# Fitting a nanobody to a Rap1a immunity protein domain

A surface that mixes hydrocarbon with charge poses a double problem: a binder must cover the nonpolar side chains closely without stranding the charged ones away from water. The site studied here, on a Rap1a immunity protein domain-containing protein from Thalassospira sp., was of this kind, with aliphatic and aromatic residues lying among glutamates across helices and loops.

Target sequence: MKRLLCTILLSLVVLPSANADTGNDLLSMCSDSRDEAQLYCVTYINGIVDGLSIVPNKTFCAPTGVDWRQVRDISIEYINGLPEFRHVLAAILVNSAMTEAFPCQN

Starting nanobody: EVQLQASGGGLVQPGGSLRLSCAASGISIGYSLVSWYRQAPGKQREVVATIFNADSTEYQDSVEGRFTISRDMAKNTVYLQMNSLKPEDTAVYFCNARIFRPRGTQYWGQGTQVTVSS

Predicted structure:
């Protein structure tokens, strides 16, 4: 009986990185009047802000009473005002917007 | 009165290094988006490096890996470390700070000349 040796070719598969949305992608969804696009806009921004709020060196400190609609509006106004940087990751731009609006005090 | 003071330019040979400084007064660079721009003779002013309010950085493709932008909060100063300088880096370099709130405002420093030649 010949043993069939299946030679598994271990190739280094370089998986593409999952790309986070850019400022352009976020603005496109946030400017779309459809309900599902508006839901994407709000939930994506709030997900970024919630994730950044728990990192060790957070740079923004939102006061009690700031809600997700306010966070959305601050983020979108900032990104709209920076057309030359809209290709940058949305998380970077949202963090910058929140940091300017609600800087942590020393 | 807001002022940005750019300095550190000079004449350097190809492959050399310079460090530019942008010292701010009247604003906190911790709450500003700060960019270095350059303008070569007969060319439009172009963005070279940016540091965002949360210290993320972005570079023009031609300088990535050679230039490093950084912020010193204690000195209220932004630096551009320029390594492996090439003749095409010859330009007047300007710092720019943007504050979005309460109203979008930009501030420009005076230029500092960088010349790379043998």
């Amino acid at each position: 009986m010949k043993r069939l040796l299946c030679t598994i070719l271990l190739s280094l598969v370089v998986l593409p990185s999952a790309n986070a949305d850019t400022g352009n992608d976020l603005l496109s969804m946030c400017s779309d009047s459809r309900d599902e696009a508006q839901l994407y806009c709000v939930t994506y921004i709030n997900g970024i802000v919630d994730g950044l709020s728990i990192v060790p060196n957070k740079t923004f400190c939102a006061p009690t009473g700031v809600d997700w609609r306010q966070v959305r509006d601050i983020s979108i106004e900032y990104i709209n005002g920076l057309p030359e940087f809209r290709h940058v990751l949305a998380a970077i731009l949202v963090n910058s917007a929140m940091t300017e609006a609600f800087p942590c005090q020393n | 009165e807001v002022q940005l003071q750019a300095s550190g330019g000079g004449l350097v040979q190809p492959g050399g290094s310079l460090r530019l400084s942008c010292a701010a007064s009247g604003i906190s660079i911790g709450y500003s988006l700060v960019s270095w721009y350059r303008q070569a003779p007969g060319k439009q002013r172009e963005v070279v490096a940016t540091i965002f309010n949360a210290d993320s950085t972005e570079y023009q493709d031609s300088v990535e890996g050679r230039f490093t932008i950084s912020r010193d909060m204690a000195k209220n100063t932004v630096y551009l470390q320029m390594n492996s300088l090439k003749p095409e880096d010859t330009a007047v370099y300007f710092c720019n700070a943007r504050i979005f709130r309460p109203r979008g405002t930009q501030y420009w420093g005076q230029g500092t000349q960088v010349t790379v030649s043998s």

All complexes were modeled, and every binding outcome is a prediction drawn from them, not a measurement. Numbering runs sequentially along each chain and follows no antibody scheme. Each variant carried one or more swaps in the nanobody and was compared with the baseline, the best design up to that point.

## 1. Tyr31Val

The predicted interaction between the target and the Tyr31Val variant was essentially unaffected. In CDR1, valine rested against the target's Pro103 just as tyrosine had, suggesting that this contact did not need an aromatic ring. The starting design remained the baseline.

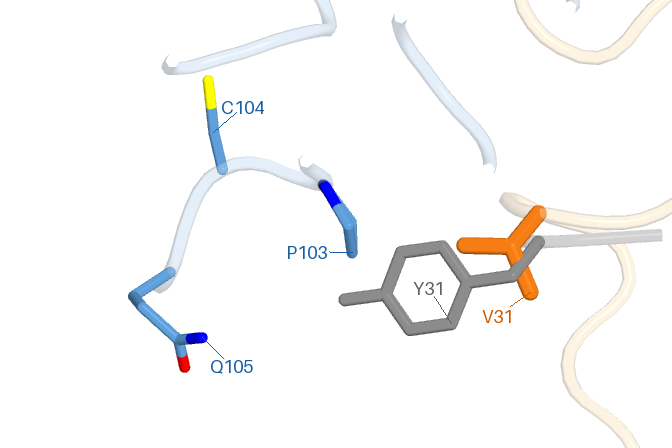
Tyr31Val beside target Pro103, Cys104 and Gln105, with the old side chain in gray, the new one in orange and target residues in blue. Each close-up shows one of several predicted models, with close polar atoms joined by dashes; a bond that most other predictions lack is treated as absent in the text.

## 2. Phe52Val + Arg98His + Phe100Leu

Phe52Val + Arg98His + Phe100Leu amounted to a large predicted setback, with no reliable binding pose. In the baseline, Phe52 of CDR2 covered the target's Phe85, Val88, Ile92 and Leu93. In CDR3, Arg98 formed a salt bridge with target Glu84, and Phe100 lay against target Glu77, Tyr78 and Gly81. Shrinking all three may have removed too much support, but none could be blamed individually.

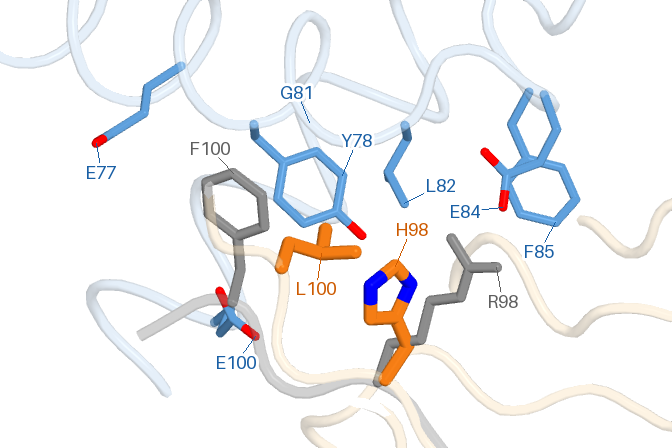
Phe100Leu and Arg98His laid onto the earlier pose, near target Glu77, Tyr78, Leu82 and Glu84.

## 3. Phe100Val

Predicted binding under Phe100Val was greatly improved. Valine kept the backbone hydrogen bond to target Glu100 and the contacts with Tyr78 and Gly81, while exchanging Glu77 for Leu82. The binder's neighboring Arg101 left target Ala101 and settled against Glu77 and Tyr78. The compact side chain probably fitted this helix better and made room for the arginine. This variant became the baseline.

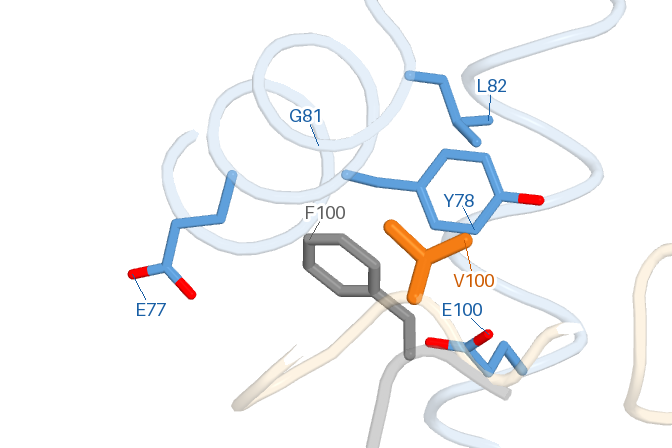
Phe100Val among target Glu77, Tyr78, Gly81, Leu82 and Glu100.

## 4. Asn53Pro

The modeled interaction was about the same with Asn53Pro. Proline preserved the CDR2 contacts with target Ser96 and Thr99 but lost asparagine's hydrogen bond to the Ser96 backbone. That bond apparently contributed little on balance, and the baseline stood.

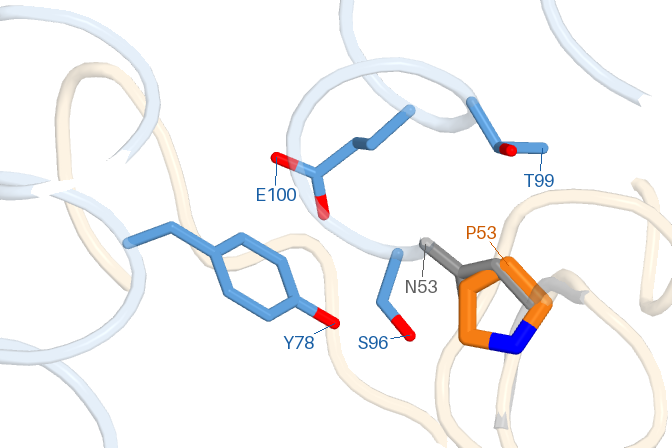
Asn53Pro near target Ser96 and Thr99.

## 5. Gly30Asn + Ser56Asn + Gly104Asn

The prediction for Gly30Asn + Ser56Asn + Gly104Asn was an improvement. In CDR3, Asn104 formed a hydrogen bond to the backbone of target Gly81, where the binder's glycine had made no lasting contact. Asn56 lay against target Ile92 as serine had, and position 30 lost its faint touch on target Thr99. The binder's Asn53 also moved its hydrogen bond from target Ser96 to Tyr78. The added bond to Gly81 was a plausible cause, though it was not isolated. All three swaps entered the baseline.

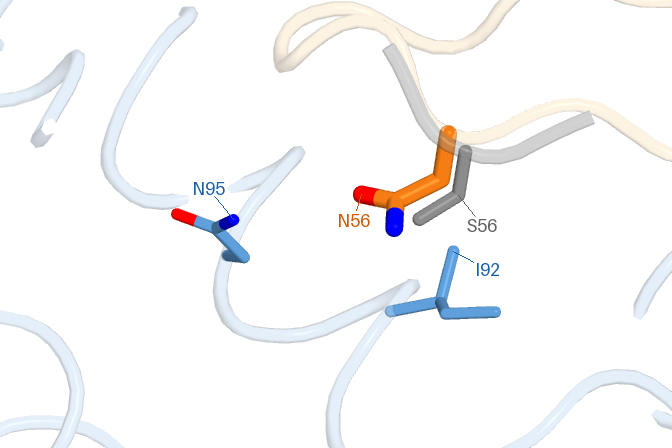
Ser56Asn beside target Ile92 and Asn95.

## 6. Tyr31Ser + Leu33Tyr + Asn104Thr

Predicted binding under Tyr31Ser + Leu33Tyr + Asn104Thr was severely impaired, and no dependable pose emerged. Tyr31 had contacted target Thr99 and Pro103, Leu33 had met Leu82, and Asn104 had bonded to Gly81. A bulky tyrosine may have crowded Leu82, or the shorter threonine may have missed Gly81, but the effects could not be separated.

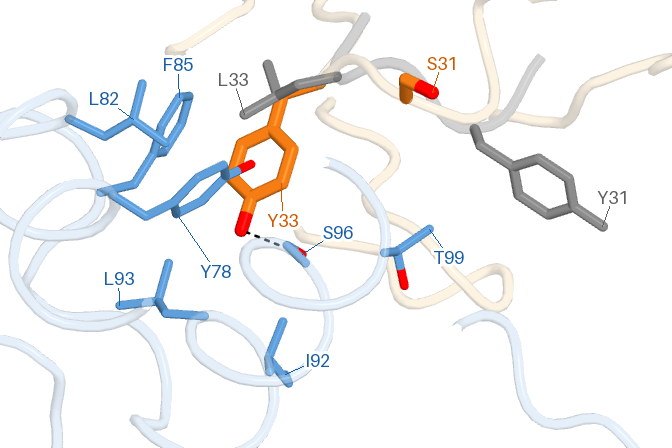
Leu33Tyr and Tyr31Ser, with target Tyr78, Leu82, Phe85 and Thr99.

## 7. Ile29Val + Asn53Leu + Ala54Gly

The computed interaction benefited from Ile29Val + Asn53Leu + Ala54Gly. Leu53 gave up asparagine's hydrogen bond to target Tyr78, bonded to Ser96 through its own backbone, and extended its packing from Ser96 and Thr99 to Glu100. Gly54 only grazed target Thr59, Asn95 and Thr99, whereas alanine had pressed against the first two. Position 29 stayed off the interface. Leucine may have covered the helix more fully, perhaps helped by a more flexible neighbor. The three swaps were carried forward together.

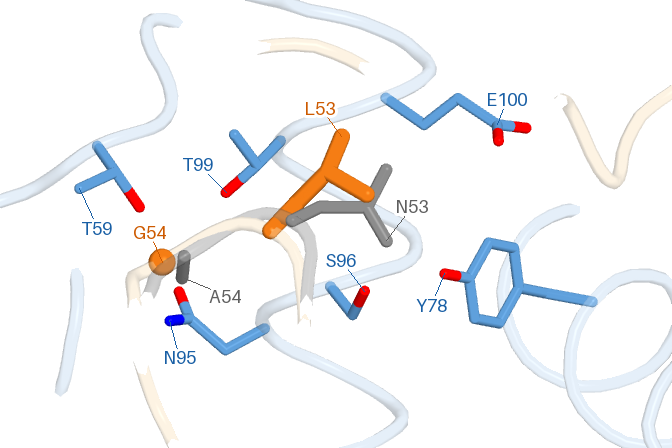
Asn53Leu and Ala54Gly near target Thr59, Asn95, Ser96, Thr99 and Glu100.

## 8. Leu53Ile

Leu53Ile was a predicted setback. Isoleucine retained all of leucine's partners, while the binder's Phe52 lost target Ser96 and its Tyr31 and Leu33 gained Thr99 and Phe85, respectively. These shifts did not clearly explain the decline, although branching next to the backbone may have suited the space less well. Leucine stayed.

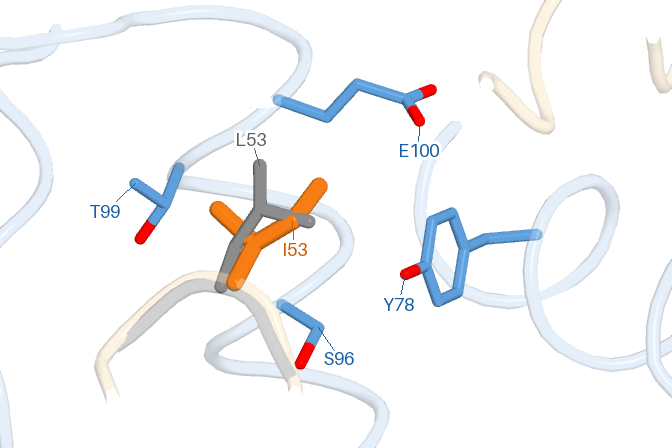
Leu53Ile against target Ser96, Thr99 and Glu100.

## 9. Tyr31Arg + Ile99Arg + Arg101Leu

Predicted binding under Tyr31Arg + Ile99Arg + Arg101Leu was preserved. Leu101 lost the salt bridge to target Glu77 and the contact with Ile74, but still lay on Glu77 and Tyr78 and added Glu100 and Ala101. Arg31 kept target Pro103 without the hydrogen bond that Tyr31 now made to the Cys104 backbone. Arg99, like isoleucine, merely brushed target Glu100. Broader nonpolar contact may have offset the lost bonds. The baseline was unchanged.

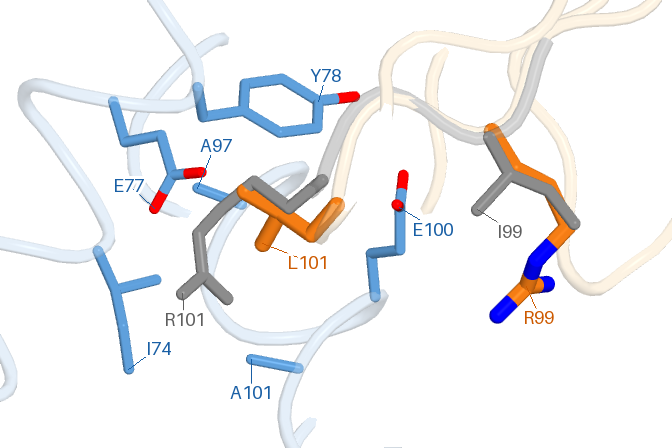
Arg101Leu and Ile99Arg near target Ile74, Glu77, Tyr78 and Glu100.

## 10. Ile99Arg + Arg101Leu + Pro102Gly

The predicted interaction with the Ile99Arg + Arg101Leu + Pro102Gly variant was largely unaffected. Leu101 again lacked the salt bridge but spanned target Ile74, Glu77, Tyr78, Glu100 and Ala101. Arg99 leaned on target Glu100, the backbone of Gly102 bonded to Glu77, which proline had only skimmed, and Arg98 bonded to the Gly81 backbone. The extra contacts brought no net gain, possibly because glycine made the loop costlier to order. None of the swaps was kept.

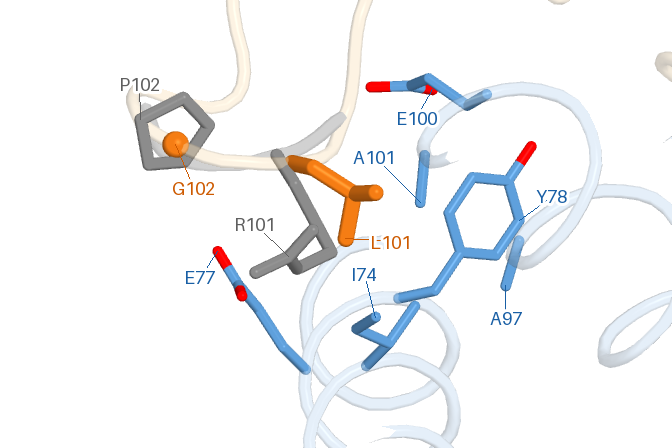
Arg101Leu and Pro102Gly near target Ile74, Glu77, Tyr78 and Ala101.

## 11. Phe52Tyr + Gly54Asp + Arg101Asn

Phe52Tyr + Gly54Asp + Arg101Asn produced a major predicted setback, leaving no credible pose. The swaps added a hydroxyl to the ring covering the target's hydrophobic patch, placed a charge near target Thr59 and Asn95, and removed the long side chain that paired with Glu77. Any of these could have been costly.

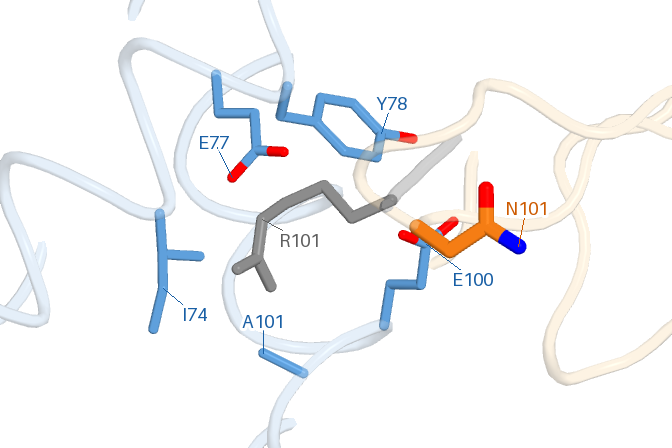
Arg101Asn laid onto the earlier pose, near target Ile74, Glu77 and Tyr78.

## 12. Arg101Lys

Predicted binding under Arg101Lys was impaired. Lysine kept the salt bridge to target Glu77 and the backbone bond to Glu100, but lost arginine's packing against Ile74, Glu77 and Tyr78. The binder's Val100 also slipped off target Gly81. Charge alone was evidently insufficient: arginine's broad, flat end probably covered surface that lysine could not. Arginine was retained.

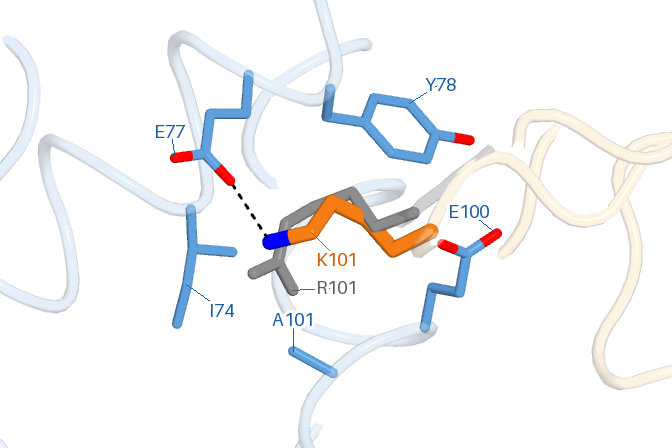
Arg101Lys beside target Ile74, Glu77, Tyr78 and Glu100.

## 13. Tyr31Lys + Ile99Arg + Arg101Leu

The modeled interaction changed little with Tyr31Lys + Ile99Arg + Arg101Leu. Lys31 lost tyrosine's contacts with target Pro103 and Cys104, and Arg99 scarcely reached Glu100. Leu101 once more traded the salt bridge and target Ile74 for packing on Glu100 and Ala101. Since detaching position 31 cost nothing evident, it appeared to be peripheral. The baseline held.

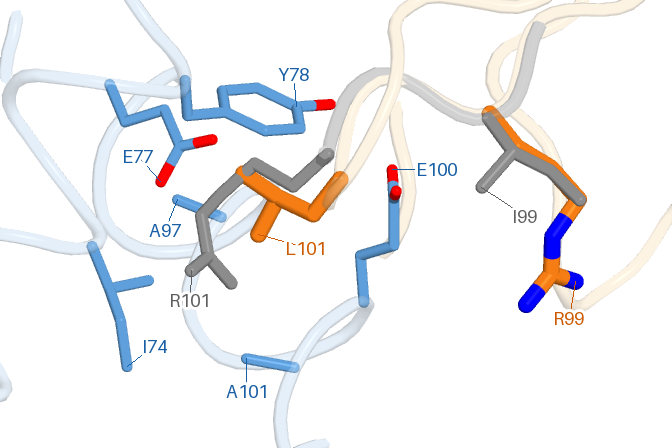
Arg101Leu and Ile99Arg, with target Glu77, Tyr78, Glu100 and Ala101.

## 14. Tyr31Asn + Glu58Asp + Arg98His

Tyr31Asn + Glu58Asp + Arg98His was predicted to be a neutral change. His98 stayed on target Leu82 but lost the salt bridge to Glu84, and Asn31 made no stable contact. In CDR2, Asp58 kept target Val88 and gained a hydrogen bond to His87. Either the salt bridge was dispensable or the new bond compensated for it. The swaps were not adopted.

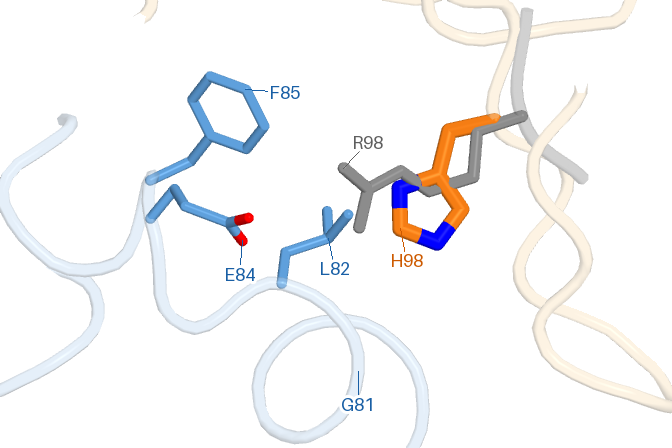
Arg98His near target Leu82 and Glu84.

## 15. Thr50Met + Arg101Val + Asn104Tyr

Predicted binding under Thr50Met + Arg101Val + Asn104Tyr was weakened. Met50 met target Phe85 as threonine had. Val101 kept packing on target Glu77 and Tyr78 but lost Ile74 and the salt bridge, without leucine's added coverage. Tyr104 lost the hydrogen bond to target Gly81, and Arg98 left Leu82. These CDR3 losses probably outweighed the small gains elsewhere, and the baseline remained.

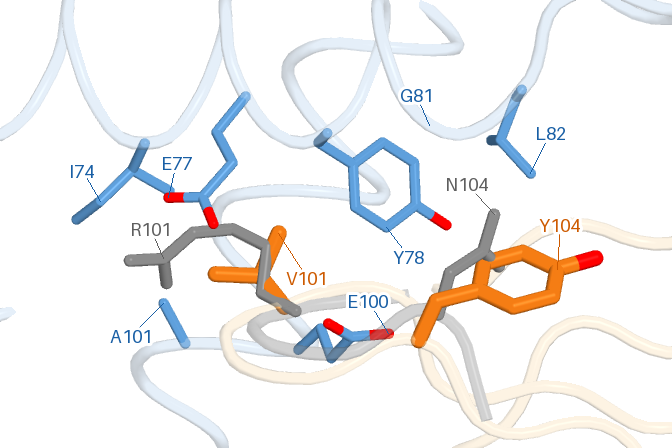
Arg101Val and Asn104Tyr near target Glu77, Tyr78, Gly81 and Leu82.

## 16. Tyr31Ile + Arg101Ser + Pro102Asp

The predicted interaction suffered with Tyr31Ile + Arg101Ser + Pro102Asp. Ser101 added a hydrogen bond to target Glu100 but abandoned Ile74, Glu77 and Tyr78. Ile31 lost the bond to target Cys104 and only grazed Glu100 and Pro103, while Asp102 found no steady partner. Lost coverage at position 101 was a likely cause, perhaps compounded by an acid placed near target Glu77. The variant was set aside.

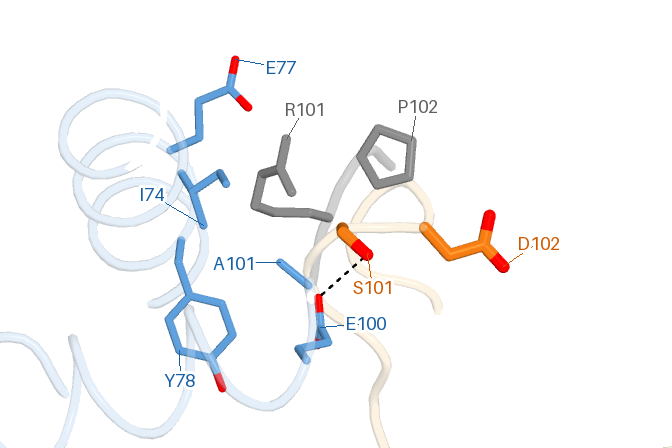
Arg101Ser and Pro102Asp near target Glu77, Tyr78 and Glu100.

## 17. Leu53Phe

The prediction for Leu53Phe was a large setback. Phenylalanine kept leucine's contacts and also reached target Tyr78, while the binder's Tyr31 lost its bond to Cys104. Other variants had tolerated losing that bond, so the contacts did not account for the decline. The rigid ring may have been too bulky here. Leucine again stayed.

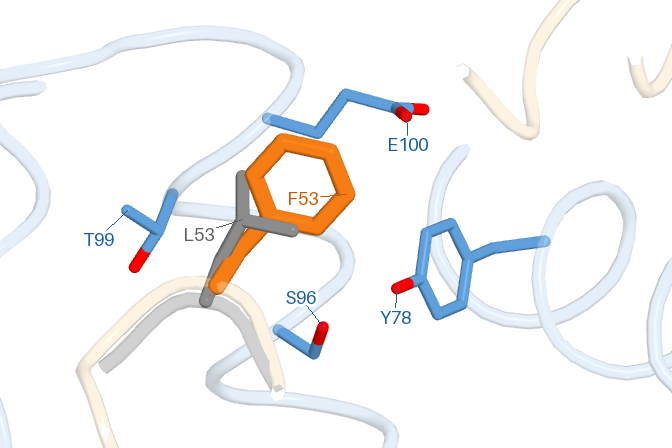
Leu53Phe among target Tyr78, Ser96, Thr99 and Glu100.

## 18. Tyr31Asp + Arg98Ser + Val100Pro

Predicted binding under Tyr31Asp + Arg98Ser + Val100Pro was sharply impaired. Pro100 kept valine's packing but, lacking an amide hydrogen, lost the backbone bond to target Glu100. Arg101 lost its own backbone bond to that residue and its contact with Ile74, although it gained a salt bridge with Glu100. Ser98 lost target Glu84 and nearly lost Leu82, and Asp31 detached. Disruption of the paired backbone bonds was a plausible, unisolated cause. The baseline stood.

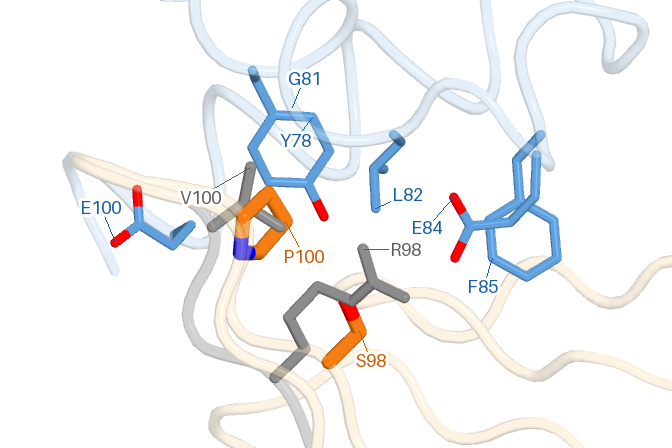
Val100Pro and Arg98Ser near target Tyr78, Leu82, Glu84 and Glu100.

## 19. Leu53Thr + Arg98Ile + Pro102Ser

The computed interaction suffered greatly with Leu53Thr + Arg98Ile + Pro102Ser. Thr53 retained leucine's partners, Ile98 kept target Leu82 without the Glu84 salt bridge, and Ser102 made no lasting contact. The binder's Tyr31, Val47 and Phe52 lost target Cys104, Phe85 and Ser96, respectively. Threonine branches next to the backbone as isoleucine does and may have fitted similarly poorly, though the other swaps could have contributed. None was carried forward.

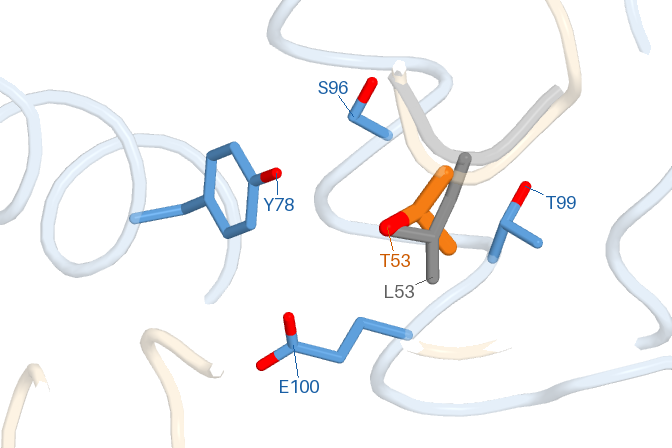
Leu53Thr beside target Ser96, Thr99 and Glu100.

## The best design

Variant 7 was the best overall, combining Ile29Val + Gly30Asn + Asn53Leu + Ala54Gly + Ser56Asn + Phe100Val + Gly104Asn. It was predicted to bind far better than the starting nanobody, and its modeled interface was confident.

Final sequence: EVQLQASGGGLVQPGGSLRLSCAASGISVNYSLVSWYRQAPGKQREVVATIFLGDNTEYQDSVEGRFTISRDMAKNTVYLQMNSLKPEDTAVYFCNARIVRPRNTQYWGQGTQVTVSS

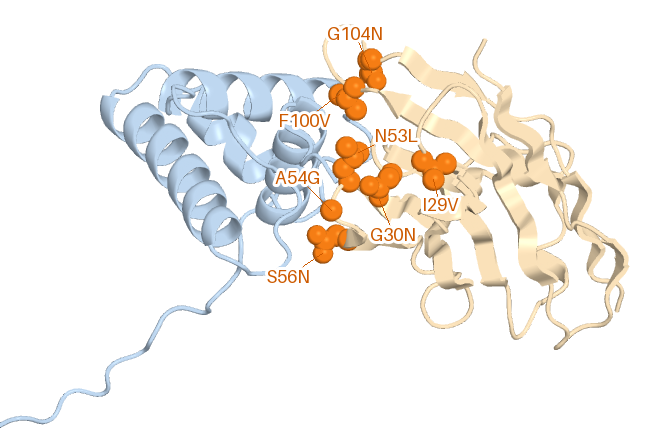
The final complex, with the target in pale blue, the binder in pale orange and side chains that differ from the start as orange spheres.

## What this target wants from a binder

In CDR3, the predictions favored compact valine at position 100, against target Tyr78, Gly81 and Leu82, with the backbones of binder positions 100 and 101 both bonded to target Glu100. Position 101 did best with a side chain that covered the surface around target Glu77 and Tyr78: arginine, or leucine when accompanied by Ile99Arg. Asparagine at 104, bonded to the target's Gly81 backbone, arrived in a favored group of swaps.

In CDR2, the predictions favored leucine at 53, against target Ser96, Thr99 and Glu100. Phe52 covered the hydrophobic patch of target Phe85, Val88, Ile92 and Leu93 in every baseline, though it was never changed alone. Binder position 31 tolerated varied side chains, and histidine could replace Arg98 in one combination.

The predictions argued against phenylalanine at binder positions 53 and 100, isoleucine at 53 and lysine at 101. With less certainty, because other swaps accompanied them, they also disfavored proline at 100, short side chains at 101, and replacing Phe52, Leu33 or Asn104. Overall, they favored close fit over added bulk or charge pairing alone.